# Single substitutions in a minibinder against FabI

The surface covered by the binder on the bacterial enoyl-[acyl-carrier-protein] reductase FabI consisted of an exposed strand flanked by helices, with many small or hydrophobic side chains. The binder was a 90-residue minibinder. All structures and binding outcomes reported here were predicted by computer, and none was measured experimentally.

Target sequence: MTRENFALANDISSYSLVALAKAGREMLAKNNGAVVAMTYLGSVKVIPNYNLMGVAKASLEANVRYLASALGGQGVRVNAVSAGPIRTLAASGISGFRKMLEQFEKSAPLHKCVTTEEVGNATAFLASDLASGITGEVMYVDAGFNTVAMTGIEE

Starting binder sequence: MSVEELEEAIRRRIRESGFGIDEDDPDVREAIRILAVIAQLLRERGVERQLVVPELSSDDPRVNFVLASAFSALVNEELGDFLLDHFRRR

The two are predicted to dock like this:
């Protein structure tokens, strides 16, 4: 972890949300808009080799809460979706990634990866008026993976 | 619009951004697909006032700005164009 890599990860994953929300604030407020960020479980749990990105995502999730507070009075809601891994053609061709997906599927209560449609549906819900009472929230779309621990011990 | 047409619209805005983003990078391709699916769902529901910040592990922080701006343009062209111009000047 270098100082430069740390600064870059936070620029990408945390500051970008703040900058985009601030730049678009007036247009969003005029129409009671919504902001939805994408995050990952590495923000709150240790994921091997995710280290720097995990810290950046923790900062992102904090900024979701602070932006929700700052913009709520103007009718703008700010939430995040914490998505589990999505099986894609490119991702499925990477052997180390495929092994990780298999472990995810074994551990997650629904025993599957999530789909782009499932992540999209949750994002659309948070963006819609059906979620008018929801702000500052991190919603997990991960087949329940975040809720379990110590799977695979008997193996 | 189909998800494929929305993907191409995002790719076009990436190319127009001038930031030299590799749209064939596997992480970028996955993000484009996810954003296109979300855009299709929001457009079908008439929801125009959204900002979605994709998750990427890129060495270029401007990738998130470009993708978020390109996506926003699919559901609110004025917002997306404003965001892209705003970050291009930085």
């Amino acid at each position: 972890m270098t100082r430069e890599n740390f600064a870059l990860a936070n620029d990408i994953s945390s500051y970008s949300l703040v900058a985009l929300a601030k730049a678009g604030r007036e247009m969003l407020a005029k129409n009671n808009g919504a902001v939805v960020a994408m995050t990952y479980l590495g923000s709150v749990k240790v994921i091997p080799n995710y280290n720097l990105m995990g810290v950046a995502k923790a900062s992102l999730e904090a900024n979701v809460r602070y932006l929700a507070s700052a913009l709520g009075g103007q009718g703008v809601r700010v939430n995040a979706v914490s998505a589990g891994p999505i099986r894609t053609l490119a991702a499925s061709g990477i052997s180390g990634f495929r092994k990780m997906l298999e472990q995810f599927e074994k551990s997650a209560p629904l025993h599957k990866c999530v789909t782009t449609e499932e992540v999209g549906n949750a994002t659309a819900f948070l963006a819609s008026d059906l979620a008018s009472g929801i702000t500052g929230e991190v919603m997990y779309v991960d087949a329940g993976f975040n809720t379990v621990a110590m799977t695979g011990i008997e193996e | 619009m189909s998800v494929e047409e929305l993907e191409e619209a995002i790719r076009r805005r990436i190319r127009e951004s001038g930031f030299g983003i590799d749209e064939d990078d596997p992480d970028v391709r996955e993000a484009i697909r996810i954003l296109a699916v979300i855009a299709q769902l929001l457009r079908e529901r008439g929801v125009e006032r959204q900002l979605v910040v994709p998750e990427l592990s890129s060495d270029d922080p401007r990738v998130n700005f470009v993708l978020a701006s390109a996506f926003s343009a699919l559901v609110n062209e004025e917002l997306g164009d404003f965001l892209l111009d705003h970050f291009r000047r930085r």

In the starting model, the binder's strand (Gln50 to Val53) paired with target residues Ala34 to Met38. On one side, binder helix 2 lay along the target helix containing Thr116 to Ala124. On the other, binder helices 3 and 4 covered target Ser16 to Met27. Each variant carried one substitution and was compared with the baseline, the best design up to that point.

(1) The R49N variant's predicted affinity rose far above that of the starting design. In the loop before the binder's strand, Arg49 had hydrogen-bonded to target Asn31 and made a backbone hydrogen bond with target Ala34, whereas Asn49 only grazed this segment. Elsewhere, binder Arg33 gained a contact with target Thr116 and a salt bridge to Glu117, and binder Leu41 exchanged target Gly120 for Ala124. The lighter local contacts do not explain the gain, although removing a positive charge near target Arg77 may have helped. R49N was carried forward.

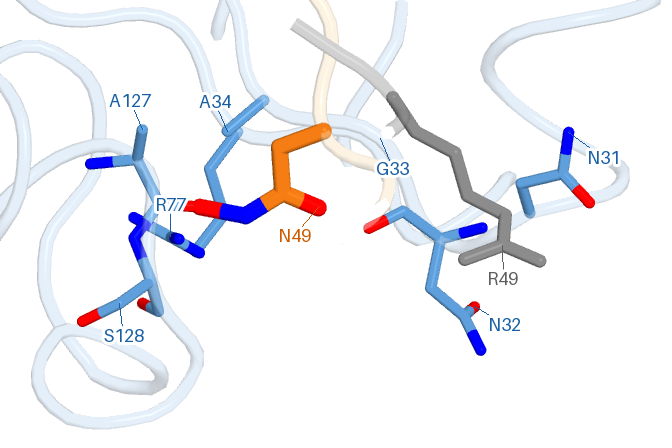
R49N beside target Asn31 to Ala34 and Arg77, with the old side chain in gray, the new one in orange and target residues in blue. Here and below, any dashes link polar atoms that lie close in one sampled model; the text counts only contacts that most of the models share.

(2) The V52Y variant was predicted to bind the target less tightly than the baseline. Val52, in the binder's strand, had made only marginal contact with target Val36, while the tyrosine rested against Val36, Met38 and Thr123. Other contacts shifted, and binder Arg33 lost its hold on target Thr116 and Glu117. The ring may have been too bulky to fit here without disturbing helix 2. Val52 was retained.

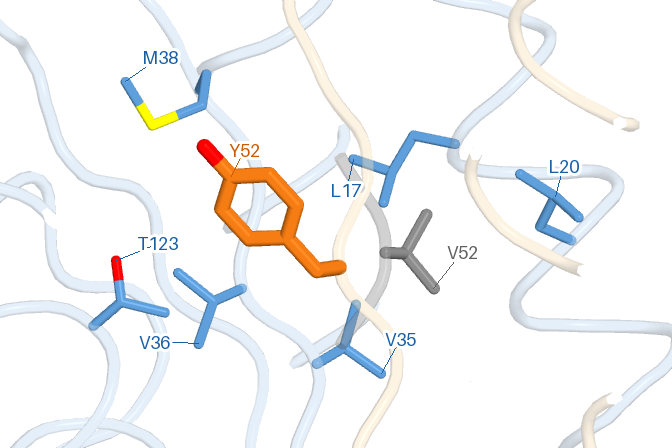
V52Y with target Val36, Met38 and Thr123 among the surrounding residues.

(3) With S58L applied, predicted binding to the target was reduced. In the loop after the binder's strand, serine and leucine alike only brushed target Ile12, so the contacts offered no explanation. A small polar residue may suit this loop better than a hydrophobic one that finds little to cover. The substitution was discarded.

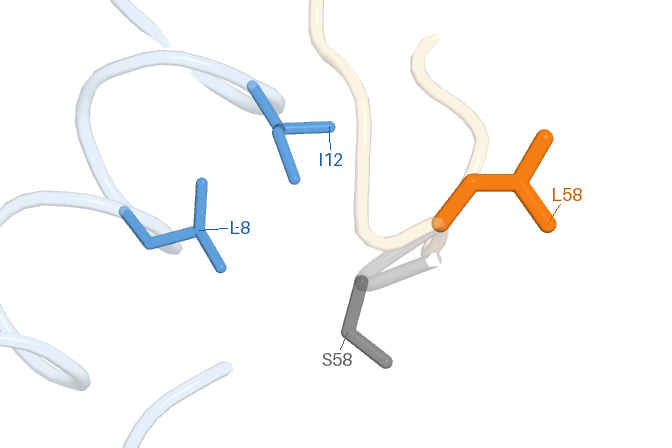
S58L near target Leu8 and Ile12.

(4) The N49W variant's computed affinity stayed about level with the baseline. Where the asparagine had touched the target only lightly, the tryptophan lay against target Met27 and Asn31 and made the backbone hydrogen bond with Ala34. A few contacts appeared elsewhere, while the salt bridge from binder Arg33 to target Glu117 disappeared. Tolerance of so large a residue suggested that size had not been the drawback of arginine. Asn49 was kept.

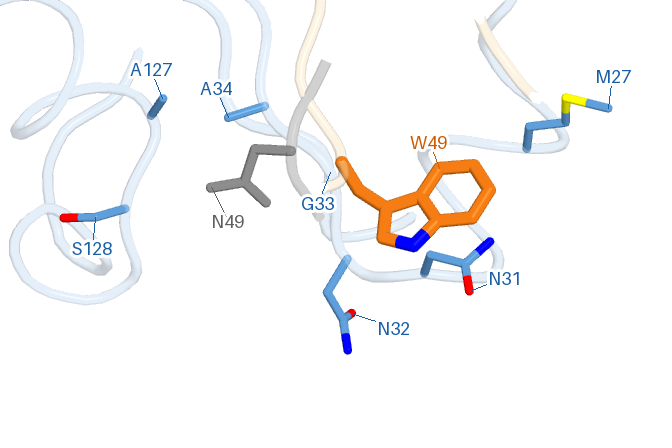
N49W alongside target Met27, Asn31 and Ala34.

(5) The modelled complex with the L83V variant was far less tight than the baseline complex. In binder helix 4, Leu83 had contacted target Ala23, and the valine met Leu20 instead. Binder Glu78 gained target Met27, but binder Asn64 lost its hydrogen bond to the target Ile12 backbone, binder Phe65 left target Ala19, and the binder's Arg33 salt bridge broke. Valine is shorter and less favorable in a helix, so it may have altered how helices 3 and 4 sat together on the target. Leu83 remained.

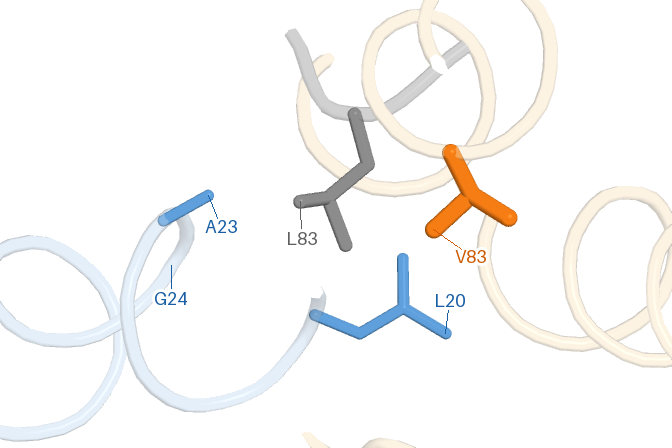
L83V facing target Leu20, Ala23 and Gly24.

(6) With E30R applied, binding was expected to be roughly maintained. Glu30, in binder helix 2, had scarcely reached target Ile86. The arginine made fuller contact with it, and binder Asn64 settled against target Ser16. That a charge reversal mattered so little suggested a peripheral position with no strong electrostatic preference. The baseline was unchanged.

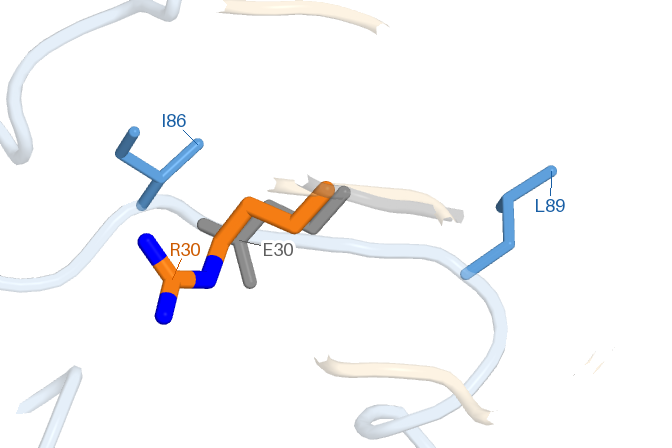
E30R near target Ile86 and Leu89.

(7) The V52L variant's predicted affinity sank far below the baseline. Like tyrosine, leucine extended this strand position from a faint touch on target Val36 to contacts with Val36, Met38 and Thr123. Binder Arg33 again lost target Thr116 and Glu117, and binder Leu42 lost target Ala127. Both larger residues thus added local contacts while helix 2 gave some up, consistent with crowding. Leucine's lower preference for strands might explain why it fared worse than tyrosine. Val52 was again retained.

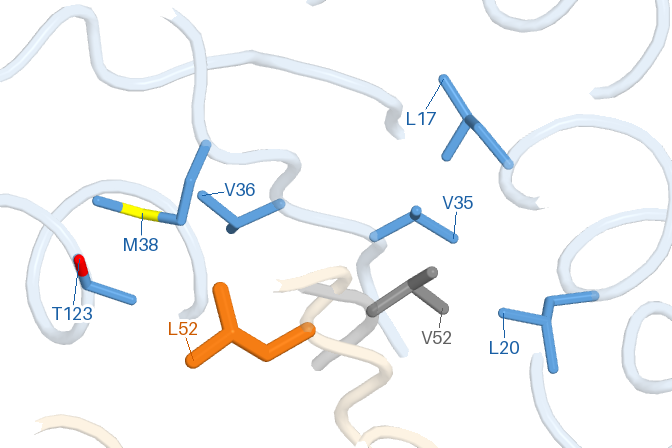
V52L among target residues including Val36, Met38 and Thr123.

(8) The E78D variant formed a less tight predicted complex than the baseline. At this position in binder helix 4, both acids had only glancing contact with target Met27, and no contact change accounted for the loss. Aspartate's lower helix propensity is a possible cause. The substitution was not kept.

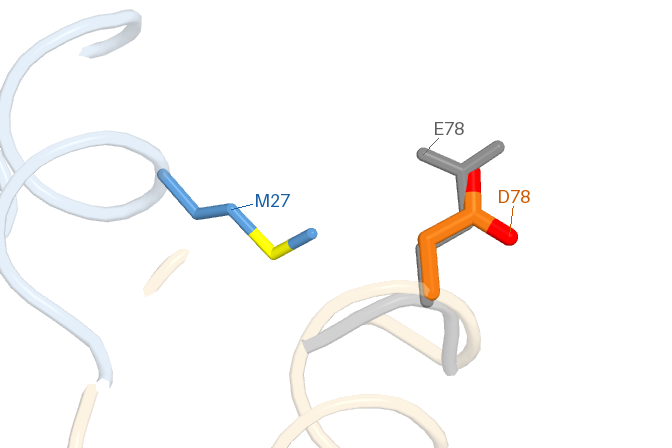
E78D next to target Met27.

(9) With V47T applied, predicted binding was enhanced. Val47, in the loop leading to the binder's strand, had leaned on target Ser128, whereas the threonine only skimmed Ala127. Across the interface, binder Glu78 gained contact with target Met27 and binder Leu83 with target Leu20. Threonine keeps valine's branched shape but has a hydroxyl, which may better suit a partly exposed loop. V47T joined R49N in the baseline.

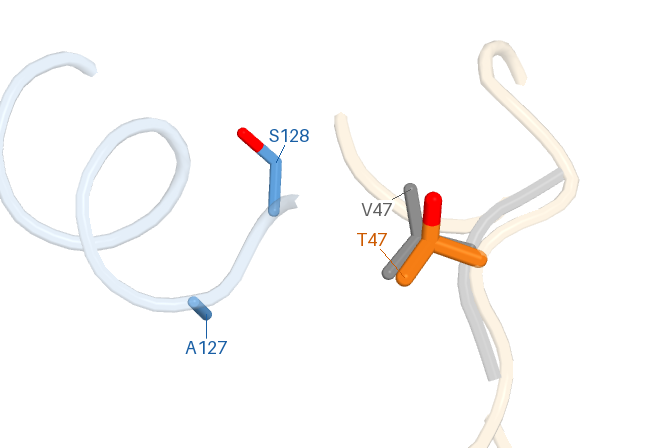
V47T beside target Ala127 and Ser128.

(10) When L83V was made on the new baseline, computed affinity fell far below it. Binder Leu83 had now spanned target Leu20 and Ala23, and the valine kept only Leu20. As before, binder Asn64 lost its bond to target Ile12 and binder Phe65 its contact with target Ala19. Binder Asn49 also lost a hydrogen bond to the target Leu28 backbone. The repeated result supported a need for leucine's reach or helical preference, and Leu83 stayed.

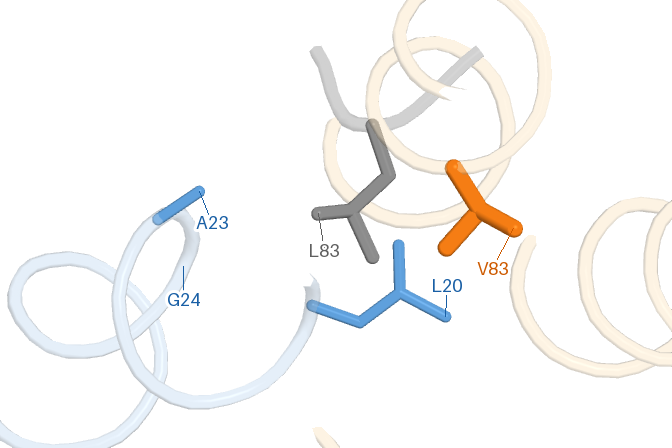
L83V with target Leu20, Ala23 and Gly24.

(11) The F65N variant was modelled as binding far less tightly than the baseline. Phe65, in binder helix 3, had covered target Ser16, Ala19 and Leu20, of which the asparagine reached only Leu20. The hydrogen bond from binder Asn49 to target Leu28 was also lost. This variant alone could not separate the loss of the ring from the introduction of asparagine, a poor helix former. Phe65 was kept.

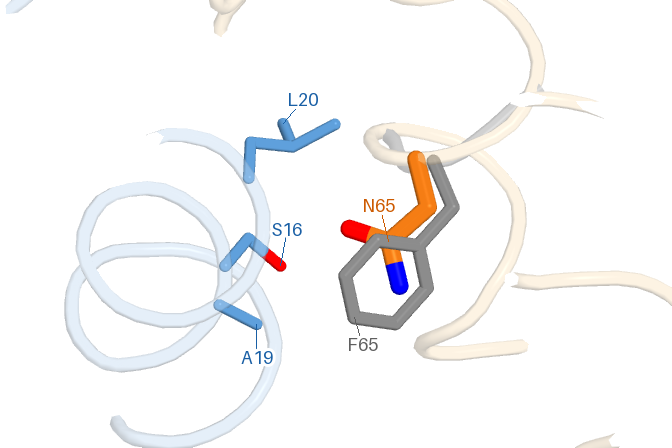
F65N opposite target Ser16, Ala19 and Leu20.

(12) With L41I applied, binding was predicted to weaken. Both isomers contacted target Asn121 and Ala124 from binder helix 2, leaving the difference unexplained by the contacts. Isoleucine branches closer to the backbone and may have fitted less comfortably between the two helices. Leu41 was retained.

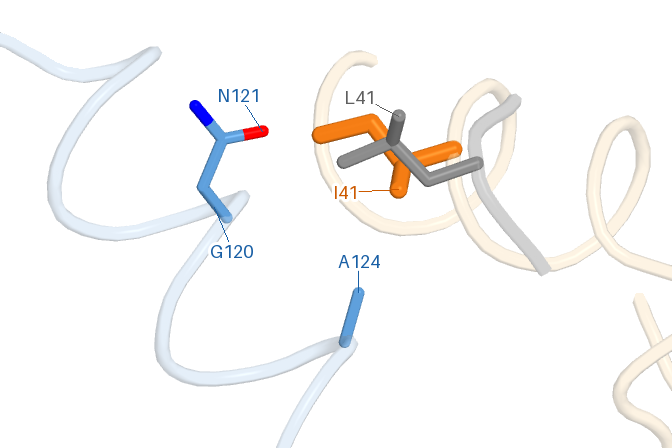
L41I against target Gly120, Asn121 and Ala124.

(13) The I38T variant's predicted affinity rose above the baseline. Ile38, in binder helix 2, had sat against target Gly120, Thr123 and Ala124. The threonine preserved the latter two contacts and hydrogen-bonded to the backbone of Gly120. Binder Val37 gained target Glu117 and binder Ser57 gained target Met53, while binder Glu78 lost target Met27. Glycine leaves its backbone accessible, which plausibly favored a small hydroxyl-bearing partner. I38T was carried forward.

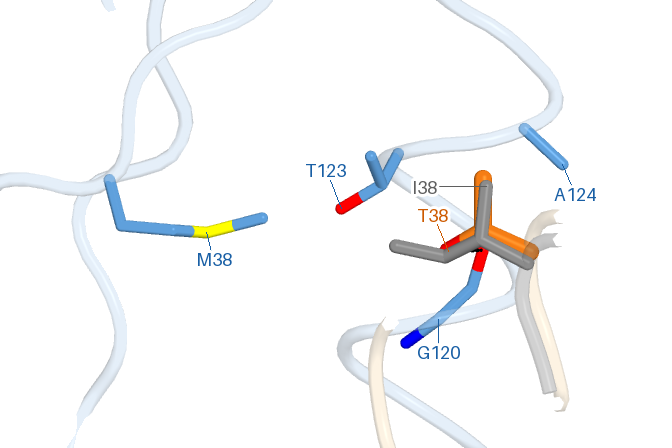
I38T near target Met38, Gly120, Thr123 and Ala124.

(14) The predicted complex with the F65E variant was about as tight as the baseline complex. Like asparagine, glutamate kept target Leu20 and gave up Ser16 and Ala19. Binder Leu56 gained a backbone hydrogen bond to target Ser13, and binder Leu83 lost target Leu20. The ring therefore appeared dispensable here. Glutamate's better fit to a helix could explain the contrast with F65N, although the two baselines also differed by I38T. Phe65 remained in place.

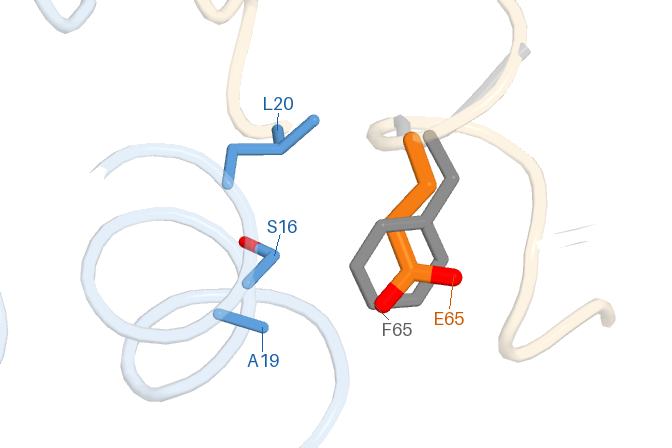
F65E facing target Ser16, Ala19 and Leu20.

(15) With L56V applied, modelled binding was essentially maintained. Leu56, in the loop after the binder's strand, had lightly touched target Ile12 and Ser13, and the valine made no consistent contact. Binder Glu55 lost hydrogen bonds to target Ser16, Leu17 and Lys57, while binder Asn64 gained one to target Ser16. The lost bonds presumably either contributed little or were compensated. The substitution was not adopted.

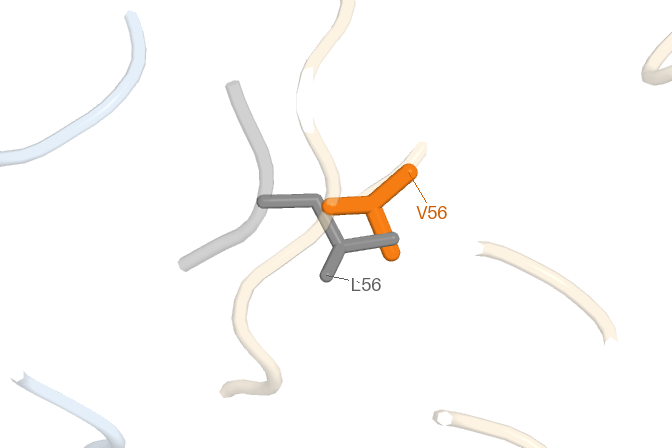
L56V, with no target residue close enough to be drawn.

(16) The E30Y variant's expected affinity remained close to the baseline. The tyrosine in binder helix 2 traded glutamate's contact with target Ile86 for Thr88 and Thr116, and binder Glu78 regained target Met27. Acidic, basic and aromatic residues had thus fared similarly, as would be expected at a permissive edge of the interface. Glu30 was kept.

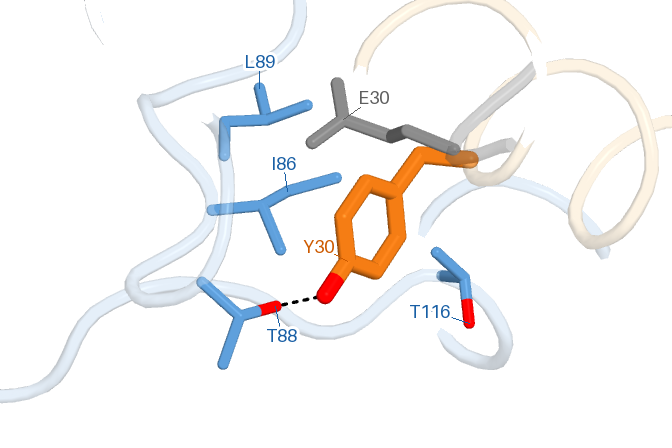
E30Y among target Ile86, Thr88, Leu89 and Thr116.

The best design in the series combined I38T, V47T and R49N. Its predicted binding was far better than that of the starting design, and its interface was modelled with confidence.

Final binder sequence: MSVEELEEAIRRRIRESGFGIDEDDPDVREAIRILAVTAQLLRERGTENQLVVPELSSDDPRVNFVLASAFSALVNEELGDFLLDHFRRR

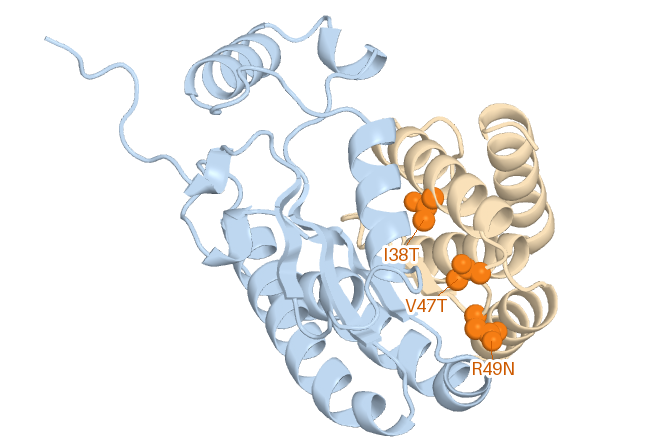
The whole final complex, with the target in pale blue, the binder in pale orange and the side chains of I38T, V47T and R49N as orange spheres.

Overall, the predictions favored a binder that paired a strand with the target's and covered the helices on both sides. Binder Leu51 and Val53 supplied backbone hydrogen bonds to target Ala34, Val36 and Met38. Between them, position 52 was best as a compact valine, despite the extra contacts of leucine or tyrosine. In binder helix 2, the preferred residues were threonine at 38, bonded to the target Gly120 backbone, and leucine at 41, against target Asn121 and Ala124. On the other side, binder Leu83 covered target Leu20 and Ala23 within a hydrophobic group that included the untested binder residues Leu79, Phe82 and Phe87.

In the binder's loops, the predictions favored threonine over valine at 47, asparagine or tryptophan over arginine at 49, and serine over leucine at 58. Positions 30 and 56 tolerated the substitutions tried, and 65 accepted phenylalanine or glutamate. The changes they disfavored in the strand and helices were added bulk at 52 and the weaker helix formers Ile41, Asn65, Asp78 and Val83, none of which gained a hydrogen bond to the target as Thr38 did.